Side-chain changes in a nanobody against a DNA-binding response regulator

The starting design is a 118-residue nanobody (VHH) modelled against a DNA-binding response regulator, where it covers a helical face and the neighbouring loops. All structures and binding effects here are computed predictions, not lab measurements.

Target: MAKKNILVIEDNHAILDVITLILESEAFNVAGLNKGADFIDHVQEFNPDVIIMDIMLPDIDGRVLLKELKETPSTSHIPVLMISARYNSTNYTLDGISADDFMAKPFNIDELMDKIYALLKK

Starting design: ELQLVESGGGLVQAGGSLTVSCAASGRTSSINMMGWSRQAPGKERELVAVISSGGRPIYADTVKGRFTISRDNAKNTLYLQMNSLKPEDTAMYYCAAWDASDDFKLYWGQGTQVTVSG

Backbone model:
């Protein structure tokens, strides 16, 4: 059975390392980005089954990347888990575009994994 | 301020066992996850194990089955029991803690040296 690909966009290197360790322990292939530059190119190259994306990135608002992803026909099907310390599940949207799920920071390991597996079922 | 102090490192023969520990003091109430990273000479720091506040451990493949991370909340102490040690496990071992109240701010100890000969 082929491993699933998860792309993580998170500028905090320590958080990215923890997320990567957790996901790799569940036998996923993981790639990380620390900023939003060239986002769609990275998505097309890695072909992720799920994207985890922080709203607060140093170069761009992650919600702008979400909109771009959902408006690009070749990538619009990819489920996205948005994460944030500043927003919650009811106020994070921009221009009416919603991610497939949302997770507040801080999070626990079980919450992350439950959400990832739920998104993989879609 | 949160402080982390490691101890228990030393010299051990290949195939041997060693337990390192980390005492947390100061503002410990907002710690979310704790873990162990290691840095071998000339290499980048590698996260090898983490444990959640609820006690769920996660390991890197390189140590899975040989290392056990555990946490004693009453003593604010983190442990790493290392079995079946290999020369490749030689490194400075650093305790790590992620502070839930400050956007997962990462705190490190000063490290404890583990040297596996043999």
């Amino acid at each position: 059975m082929a491993k699933k690909n998860i792309l993580v966009i998170e500028d905090n290197h320590a958080i990215l390392d923890v997320i990567t360790l957790i996901l790799e322990s569940e036998a996923f292939n993981v790639a990380g980005l620390n900023k939003g530059a060239d986002f769609i190119d990275h998505v097309q190259e890695f072909n992720p089954d799920v994207i985890i994306m922080d709203i607060m990135l140093p170069d761009i608002d992650g919600r702008v990347l979400l909109k771009e992803l959902k408006e690009t026909p070749s990538t619009s099907h990819i489920p996205v888990l948005m994460i944030s310390a500043r927003y919650n599940s009811t106020n994070y949207t921009l221009d009416g575009i919603s991610a497939d799920d949302f997770m507040a920071k801080p999070f626990n390991i079980d919450e992350l994994m439950d959400k990832i597996y739920a998104l993989l079922k879609k | 301020e949160l402080q982390l102090v490691e101890s228990g490192g030393g010299l051990v023969q290949a195939g041997g066992s060693l337990t390192v520990s980390c005492a947390a003091s100061g503002r410990t109430s907002s710690i979310n996850m704790m873990g162990w990273s290691r840095q071998a000479p000339g290499k980048e720091r590698e996260l090898v194990a983490v444990i959640s506040s609820g006690g769920r451990p996660i390991y890197a493949d390189t140590v899975k089955g040989r290392f056990t991370i555990s946490r004693d909340n009453a003593k604010n102490t983190l442990y790493l029991q290392m079995n079946s040690l290999k020369p490749e496990d030689t490194a400075m071992y650093y305790c790590a803690a992620w502070d839930a109240s400050d956007d997962f701010k990462l705190y490190w100890g000063q490290g404890t040296q583990v040297t596996v000969s043999g």

Numbering runs sequentially along each chain, with no antibody scheme applied. Along the target helix spanning A14 to E26, the binder's W98 rests against A14 and V18, its L106 against A14, its framework L47 against D17, V18 and L21, and its V50 against L21. Binder M33 (CDR1) bridges target V18 and I109, while binder I58 (CDR2) lies across target L21, I22 and I109. Binder R56 also touches target I109 and forms salt bridges with target E26 and D110.

CDR3 also reaches the target's K105 to N108 loop: A100 meets target P106, D103 pairs with target K105, and F104 sits against target I15, P106 and F107.

Every change is in the binder. Each mutant is built on and compared with the reference, meaning the best design so far, initially the starting one.

1. S to I at position 52 versus the reference: a tie in predicted binding. Serine only grazes target I109, while isoleucine makes proper nonpolar contact with it. Binder R56 loses its salt bridge to target D110, however, which may cancel any benefit. S52 stays.

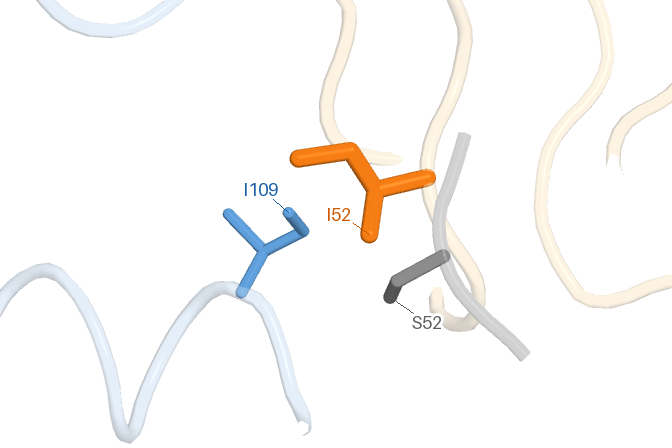
S to I at position 52 beside target I109, with the old side chain gray, the new one orange and the target blue. Here and below, any dashes link polar atoms that lie close in one sampled model; the text goes by what most predictions agree on, which may be fewer bonds.

2. D to S at position 103 is flagged as a possible no-op for predicted affinity. The salt bridge to target K105 disappears and serine finds no lasting partner, while binder I58 picks up target S25. That charge pair seems to contribute little, as is common when water competes for the charges. D103 stays.

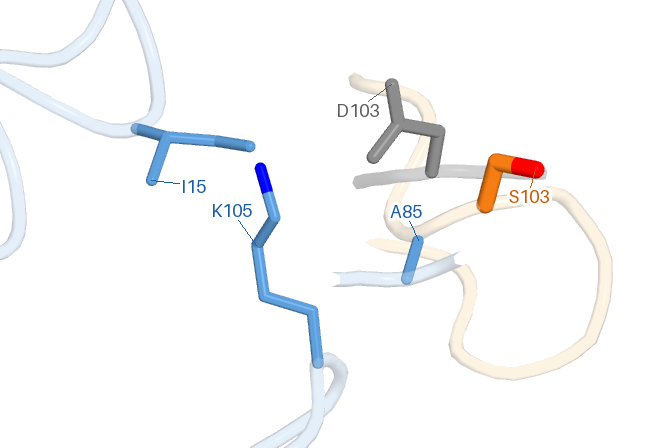
D to S at position 103, with target I15, A85 and K105.

3. With S to D at position 52, predicted binding is better. Aspartate settles against target I109 and hydrogen-bonds to its backbone. Binder N32 also gains contact with target P106, and binder I58 with target S25. A carboxylate is a good acceptor for a backbone NH, and since isoleucine's nonpolar contact brought no net gain, the hydrogen bond is the likely benefit. This mutant becomes the reference.

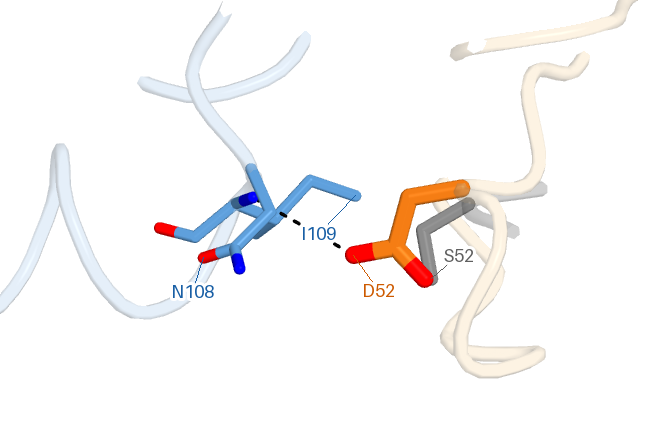
S to D at position 52, with target N108 and I109.

4. Following F to V at position 104, the binder is expected to hold the target about as tightly as the reference does. Valine keeps target I15 but trades P106 and F107 for K105. Elsewhere, binder N32 hydrogen-bonds to the target's F107 backbone, binder D52 touches target N108, and binder D103 forms a salt bridge with target R86. These additions may compensate for the missing ring. F104 stays.

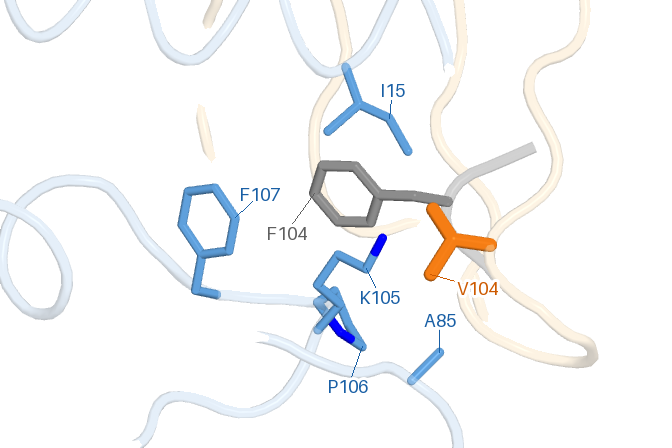
F to V at position 104, with target I15, A85, K105, P106 and F107.

5. After N to H at position 32 together with F to M at position 104, computed binding is enhanced. Asparagine touches only target P106, whereas histidine also lies against F107 and hydrogen-bonds to the F107 backbone and to N108. Methionine keeps target I15 and P106 but gives up F107. Target N108 also gains a contact from binder D52 and a hydrogen bond from binder S53. A fuller grip on this loop plausibly explains the gain, though neither change can be credited alone. Both enter the reference.

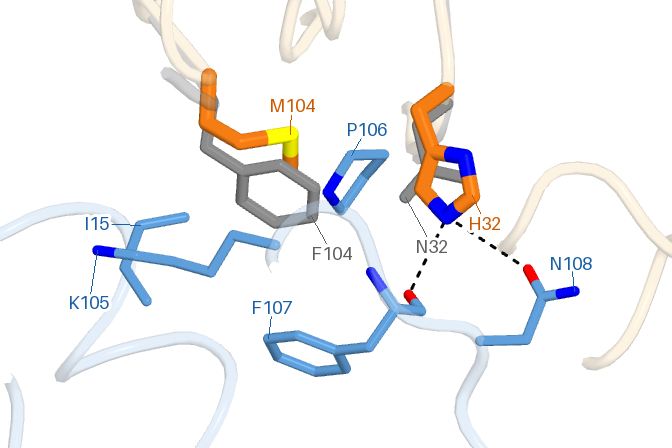
N to H at position 32 and F to M at position 104, with target I15 and K105 to N108.

6. V to I at position 50 versus the reference: neither has the predicted advantage. The extra carbon lets this CDR2 residue reach target I22 as well as L21, but that small addition to the hydrophobic contact apparently counts for little. V50 stays.

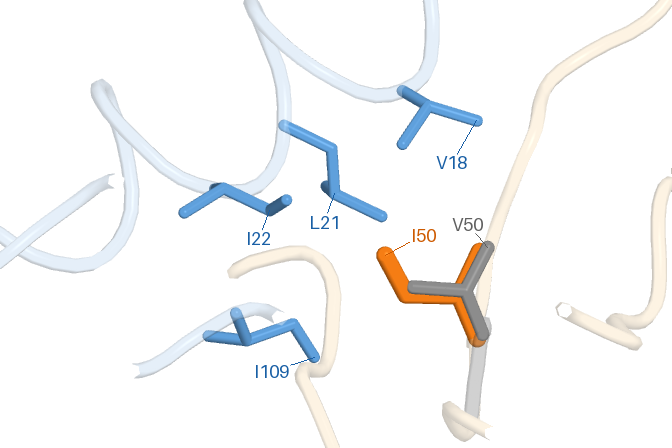
V to I at position 50, with target V18, L21, I22 and I109.

7. The prediction flags S to D at position 53 as likely neutral for affinity. Serine's hydrogen bond to target N108 gives way to a glancing contact, and N108 also loses its hydrogen bond with binder H32 and its contact with binder D52. The interactions around that asparagine therefore look dispensable. S53 stays.

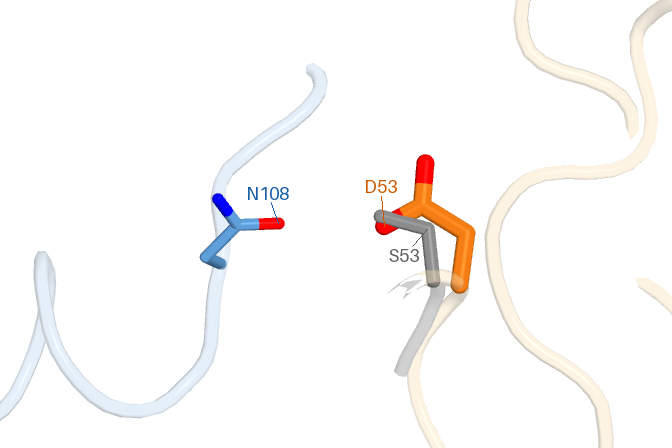
S to D at position 53, with target N108.

8. With I to W at position 58, modelled binding is worse. Tryptophan keeps target I22 and I109 but loses L21 and S25. Although binder M33 gains contact with target I109, binder H32 no longer nestles against target P106 and F107 or bonds to N108. The bulky ring may shift how the nanobody sits, at a cost to CDR1. I58 stays.

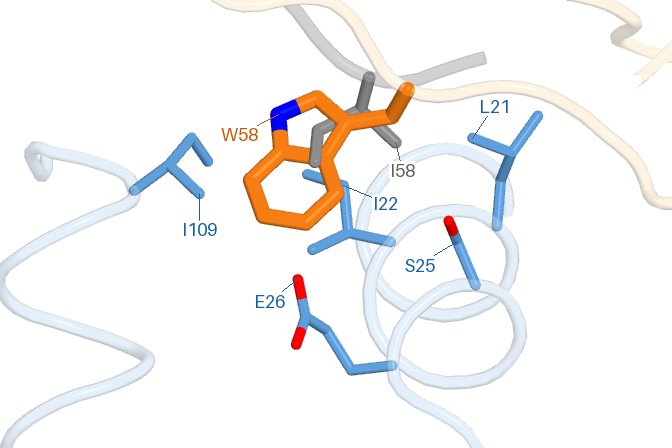
I to W at position 58, with target L21, I22, S25, E26 and I109.

9. Following D to T at position 52, the binder is predicted to bind much less tightly. Threonine still touches target I109 but lacks the hydrogen bond to its backbone. Binder H32 stops leaning on target F107, and binder H32 and S53 both lose their bonds to target N108. Aspartate seems to anchor this region in a way that a short, neutral hydroxyl does not. D52 stays.

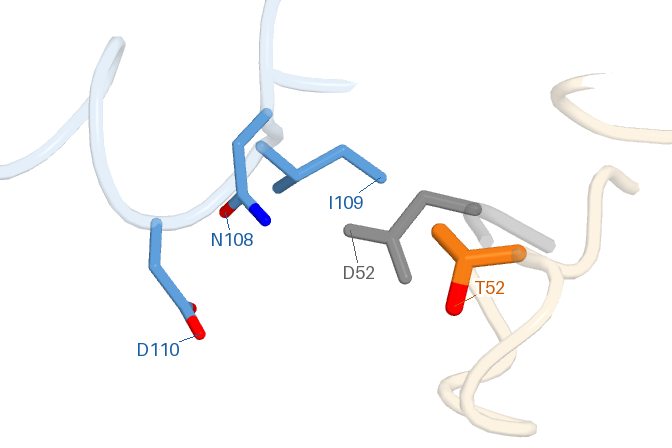
D to T at position 52, with target N108, I109 and D110.

10. After I to W at position 58 together with W to I at position 98, predicted binding is sharply reduced. W58 leaves target L21 and reaches E26 and M113, while I98 loses target A14 and V18 without a steady replacement. Target N108 also loses its links to binder H32, D52 and S53. The drop exceeds that for W58 alone, suggesting that the large CDR3 ring matters for covering the helix. Neither change is kept.

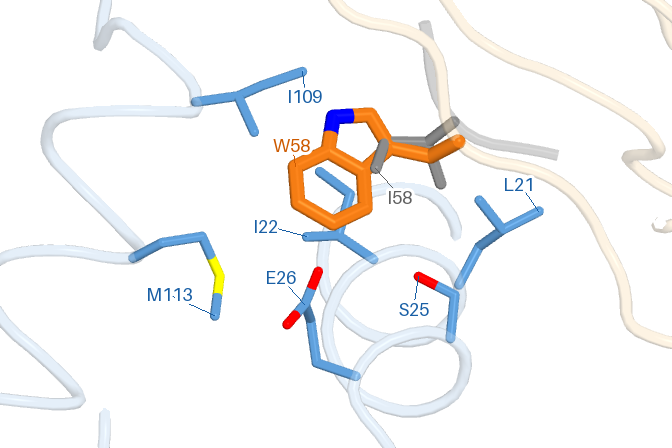
I to W at position 58, with target L21, I22, S25, E26, I109 and M113.

11. L to I at position 106 versus the reference: computed binding comes out level. Both isomers touch target A14, whose small methyl group probably makes few demands on the shape of its partner. L106 stays.

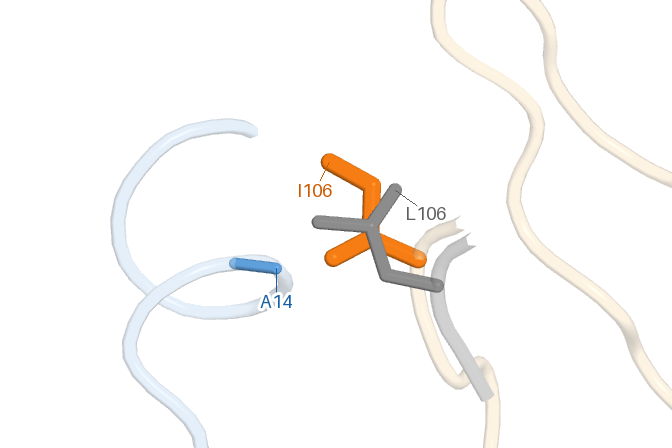
L to I at position 106, with target A14.

12. H to L at position 32 with W to I at position 98 is flagged for a large predicted affinity loss. Leucine keeps only target P106, and its side chain cannot hydrogen-bond. I98 touches target I15 in place of A14 and V18. Binder M104 gains target F107, but binder D52 loses its bond to the target's I109 backbone, and both D52 and S53 let go of target N108. Hold on both loop and helix appears to suffer, so the blame cannot be divided. Neither change is kept.

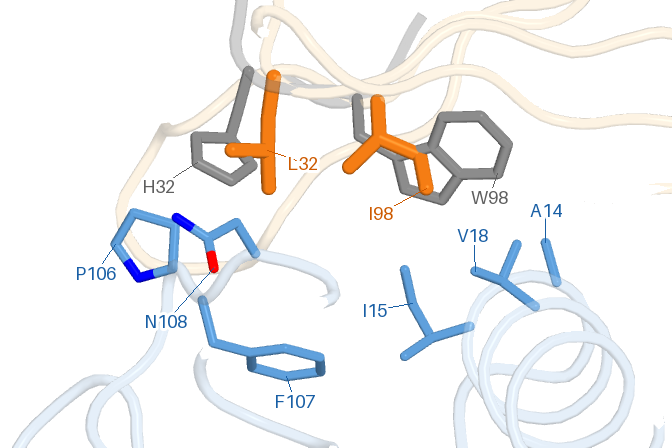
H to L at position 32 and W to I at position 98, with target A14, I15, V18 and P106 to N108.

13. With D to T at position 52 and S to H at position 53, predicted binding is far worse. The hydrogen bond to the target's I109 backbone goes, and H53 finds no stable contact to replace serine's bond to target N108. Binder H32 also loosens from target F107 and N108. T52 alone gives a large drop, so it could account for this one. Neither change is kept.

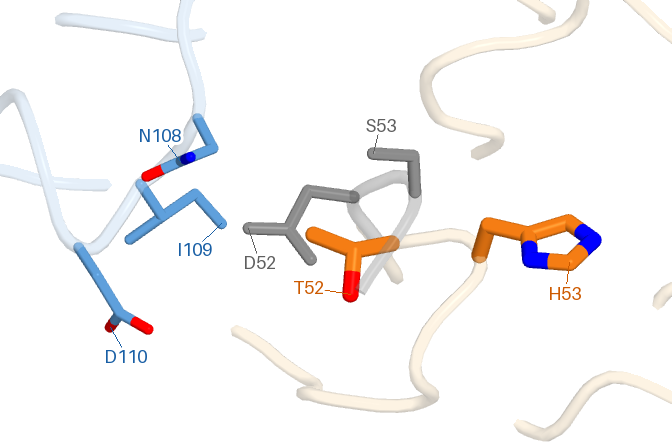
D to T at position 52 and S to H at position 53, with target N108, I109 and D110.

14. Following H to I at position 32 and M to I at position 104, the binder is expected to bind far less tightly. I32 retains only target P106, and I104 only target I15. Binder M33 gains target I109, but binder D52 loses its backbone bond there, and D52 and S53 both lose target N108. The resemblance to mutant 12 suggests that aliphatic residues suit position 32 poorly, although neither is tested alone. The reference stands.

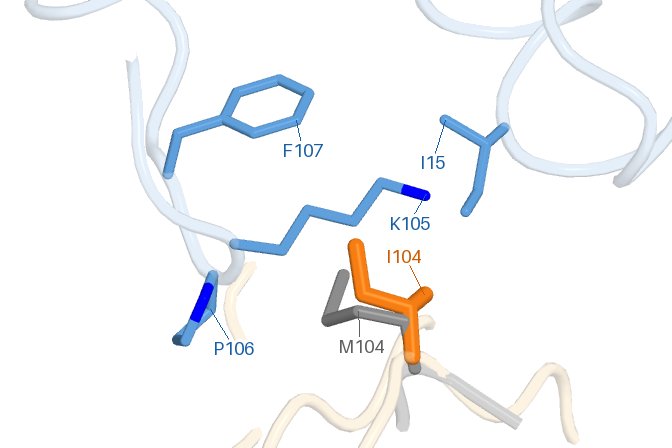
M to I at position 104, with target I15, K105, P106 and F107.

15. After S to T at position 53, modelled binding is essentially unaltered. Threonine preserves the hydroxyl and the hydrogen bond to target N108, as one might expect of a conservative swap. Binder M33 adds contact with target I109, without evident benefit. S53 stays.

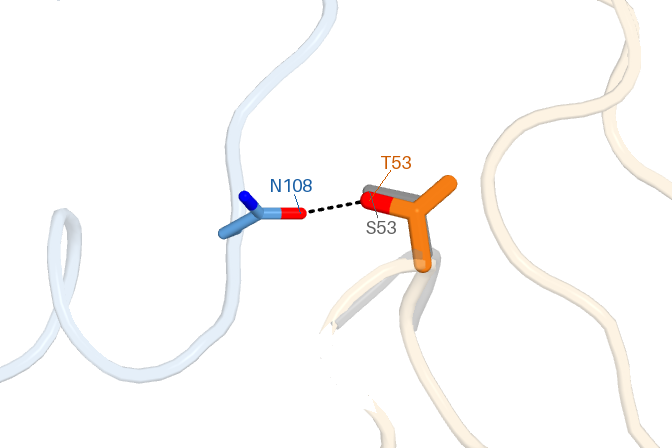
S to T at position 53, with target N108.

16. L to Y at position 106 versus the reference: a predicted draw. The larger ring still touches only target A14, so its extra surface seems to go unused. Binder S53 loses its bond to target N108, again at no apparent cost. L106 stays.

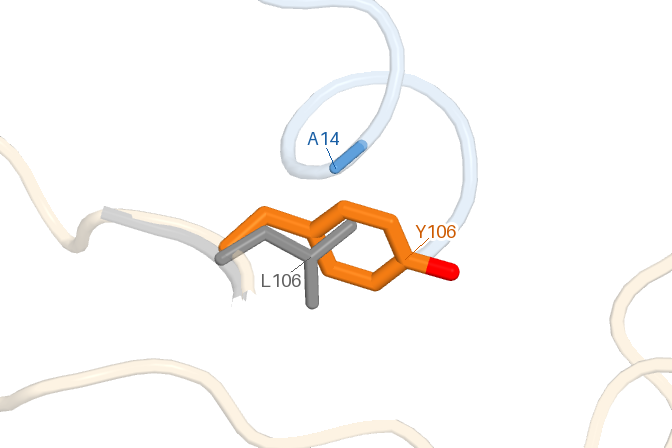
L to Y at position 106, with target A14.

17. D to I at position 52 is flagged for a steep fall in predicted affinity. Isoleucine lies against target I109 but its side chain cannot bond to the backbone. Binder H32 and S53 lose their bonds to target N108, and binder R56 slips off target I109. Isoleucine matches serine in mutant 1 yet falls well short of aspartate, again pointing to the carboxylate. D52 stays.

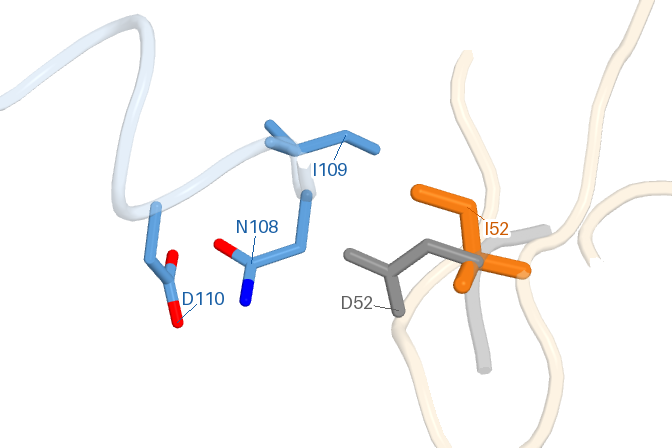
D to I at position 52, with target N108, I109 and D110.

18. With I to N at position 58, computed binding is about the same. Asparagine keeps target I22 and I109 and hydrogen-bonds to S25. Binder K64 bonds to the backbone of target S25, and binder M33 gains target I109. In exchange, binder positions 50 and 58 lose target L21, and binder S53 its bond to target N108. Polar contacts apparently make up for the lost hydrophobic ones. I58 stays.

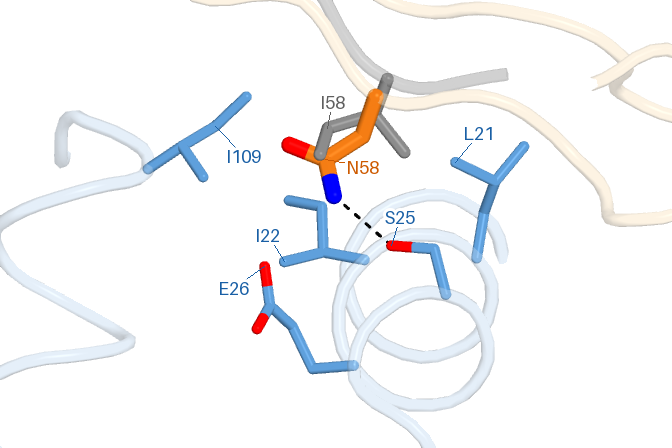
I to N at position 58, with target L21, I22, S25, E26 and I109.

19. Following H to W at position 32, the binder is predicted to bind more tightly. Tryptophan keeps target P106, F107 and the F107 backbone hydrogen bond, and extends to target I15 and V18. Binder M33 gains target I109 and binder M104 gains target K105, while binder positions 32, 52 and 53 all release target N108. Like histidine, tryptophan offers a ring NH, and its larger surface probably helps by spanning loop and helix. This mutant becomes the reference.

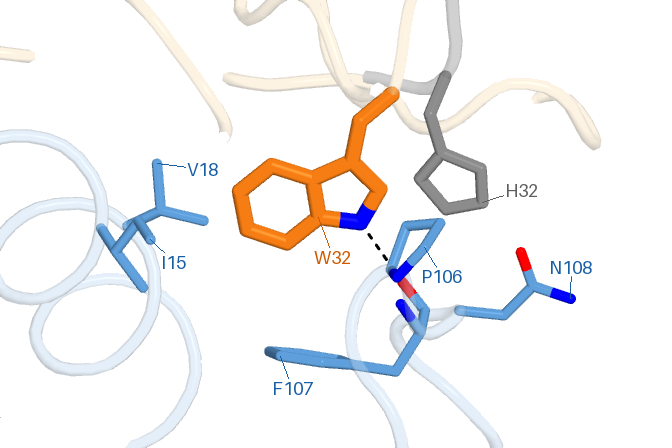
H to W at position 32, with target I15, V18, P106, F107 and N108.

The best design overall is mutant 19, which carries N to W at position 32, S to D at position 52 and F to M at position 104. Its predicted binding is far better than the starting design's, and its interface is modelled with confidence.

Final design: ELQLVESGGGLVQAGGSLTVSCAASGRTSSIWMMGWSRQAPGKERELVAVIDSGGRPIYADTVKGRFTISRDNAKNTLYLQMNSLKPEDTAMYYCAAWDASDDMKLYWGQGTQVTVSG

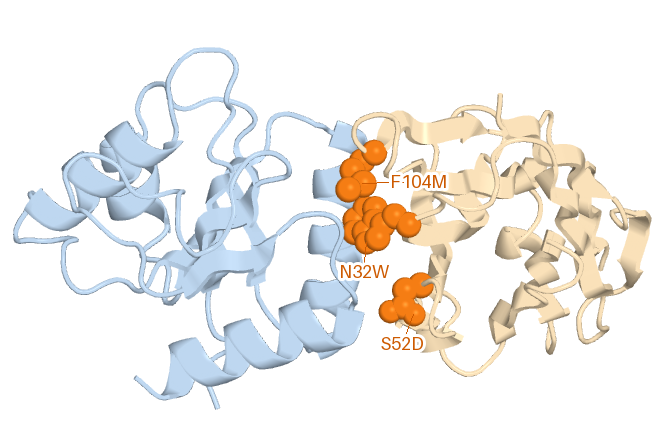
The final complex, with the target pale blue, the binder pale orange and the side chains that differ from the start as orange spheres.

For this target, the predictions favor hydrophobic cover of the helix combined with hydrogen bonds to the backbone at target F107 and I109. In the binder, that means an aromatic ring with an NH at position 32, preferably tryptophan, and aspartate at 52. It probably also means tryptophan at 98, which in the final model covers target A14 and V18 and bonds to the A14 backbone. Binder M33, L47, R56 and A100 complete the interface, but their importance is untested.

There is more latitude at binder positions 50 (V or I), 53 (S, T or D), 58 (I or N), 103 (D or S), 104 (F, V or apparently M) and 106 (L, I or Y). Hydrogen bonds to target N108 and the salt bridge to target K105 appear optional. The predictions argue against replacing D52 with threonine or isoleucine and against tryptophan at 58. On the evidence of paired changes only, they also argue against leucine or isoleucine at 32 and isoleucine at 98.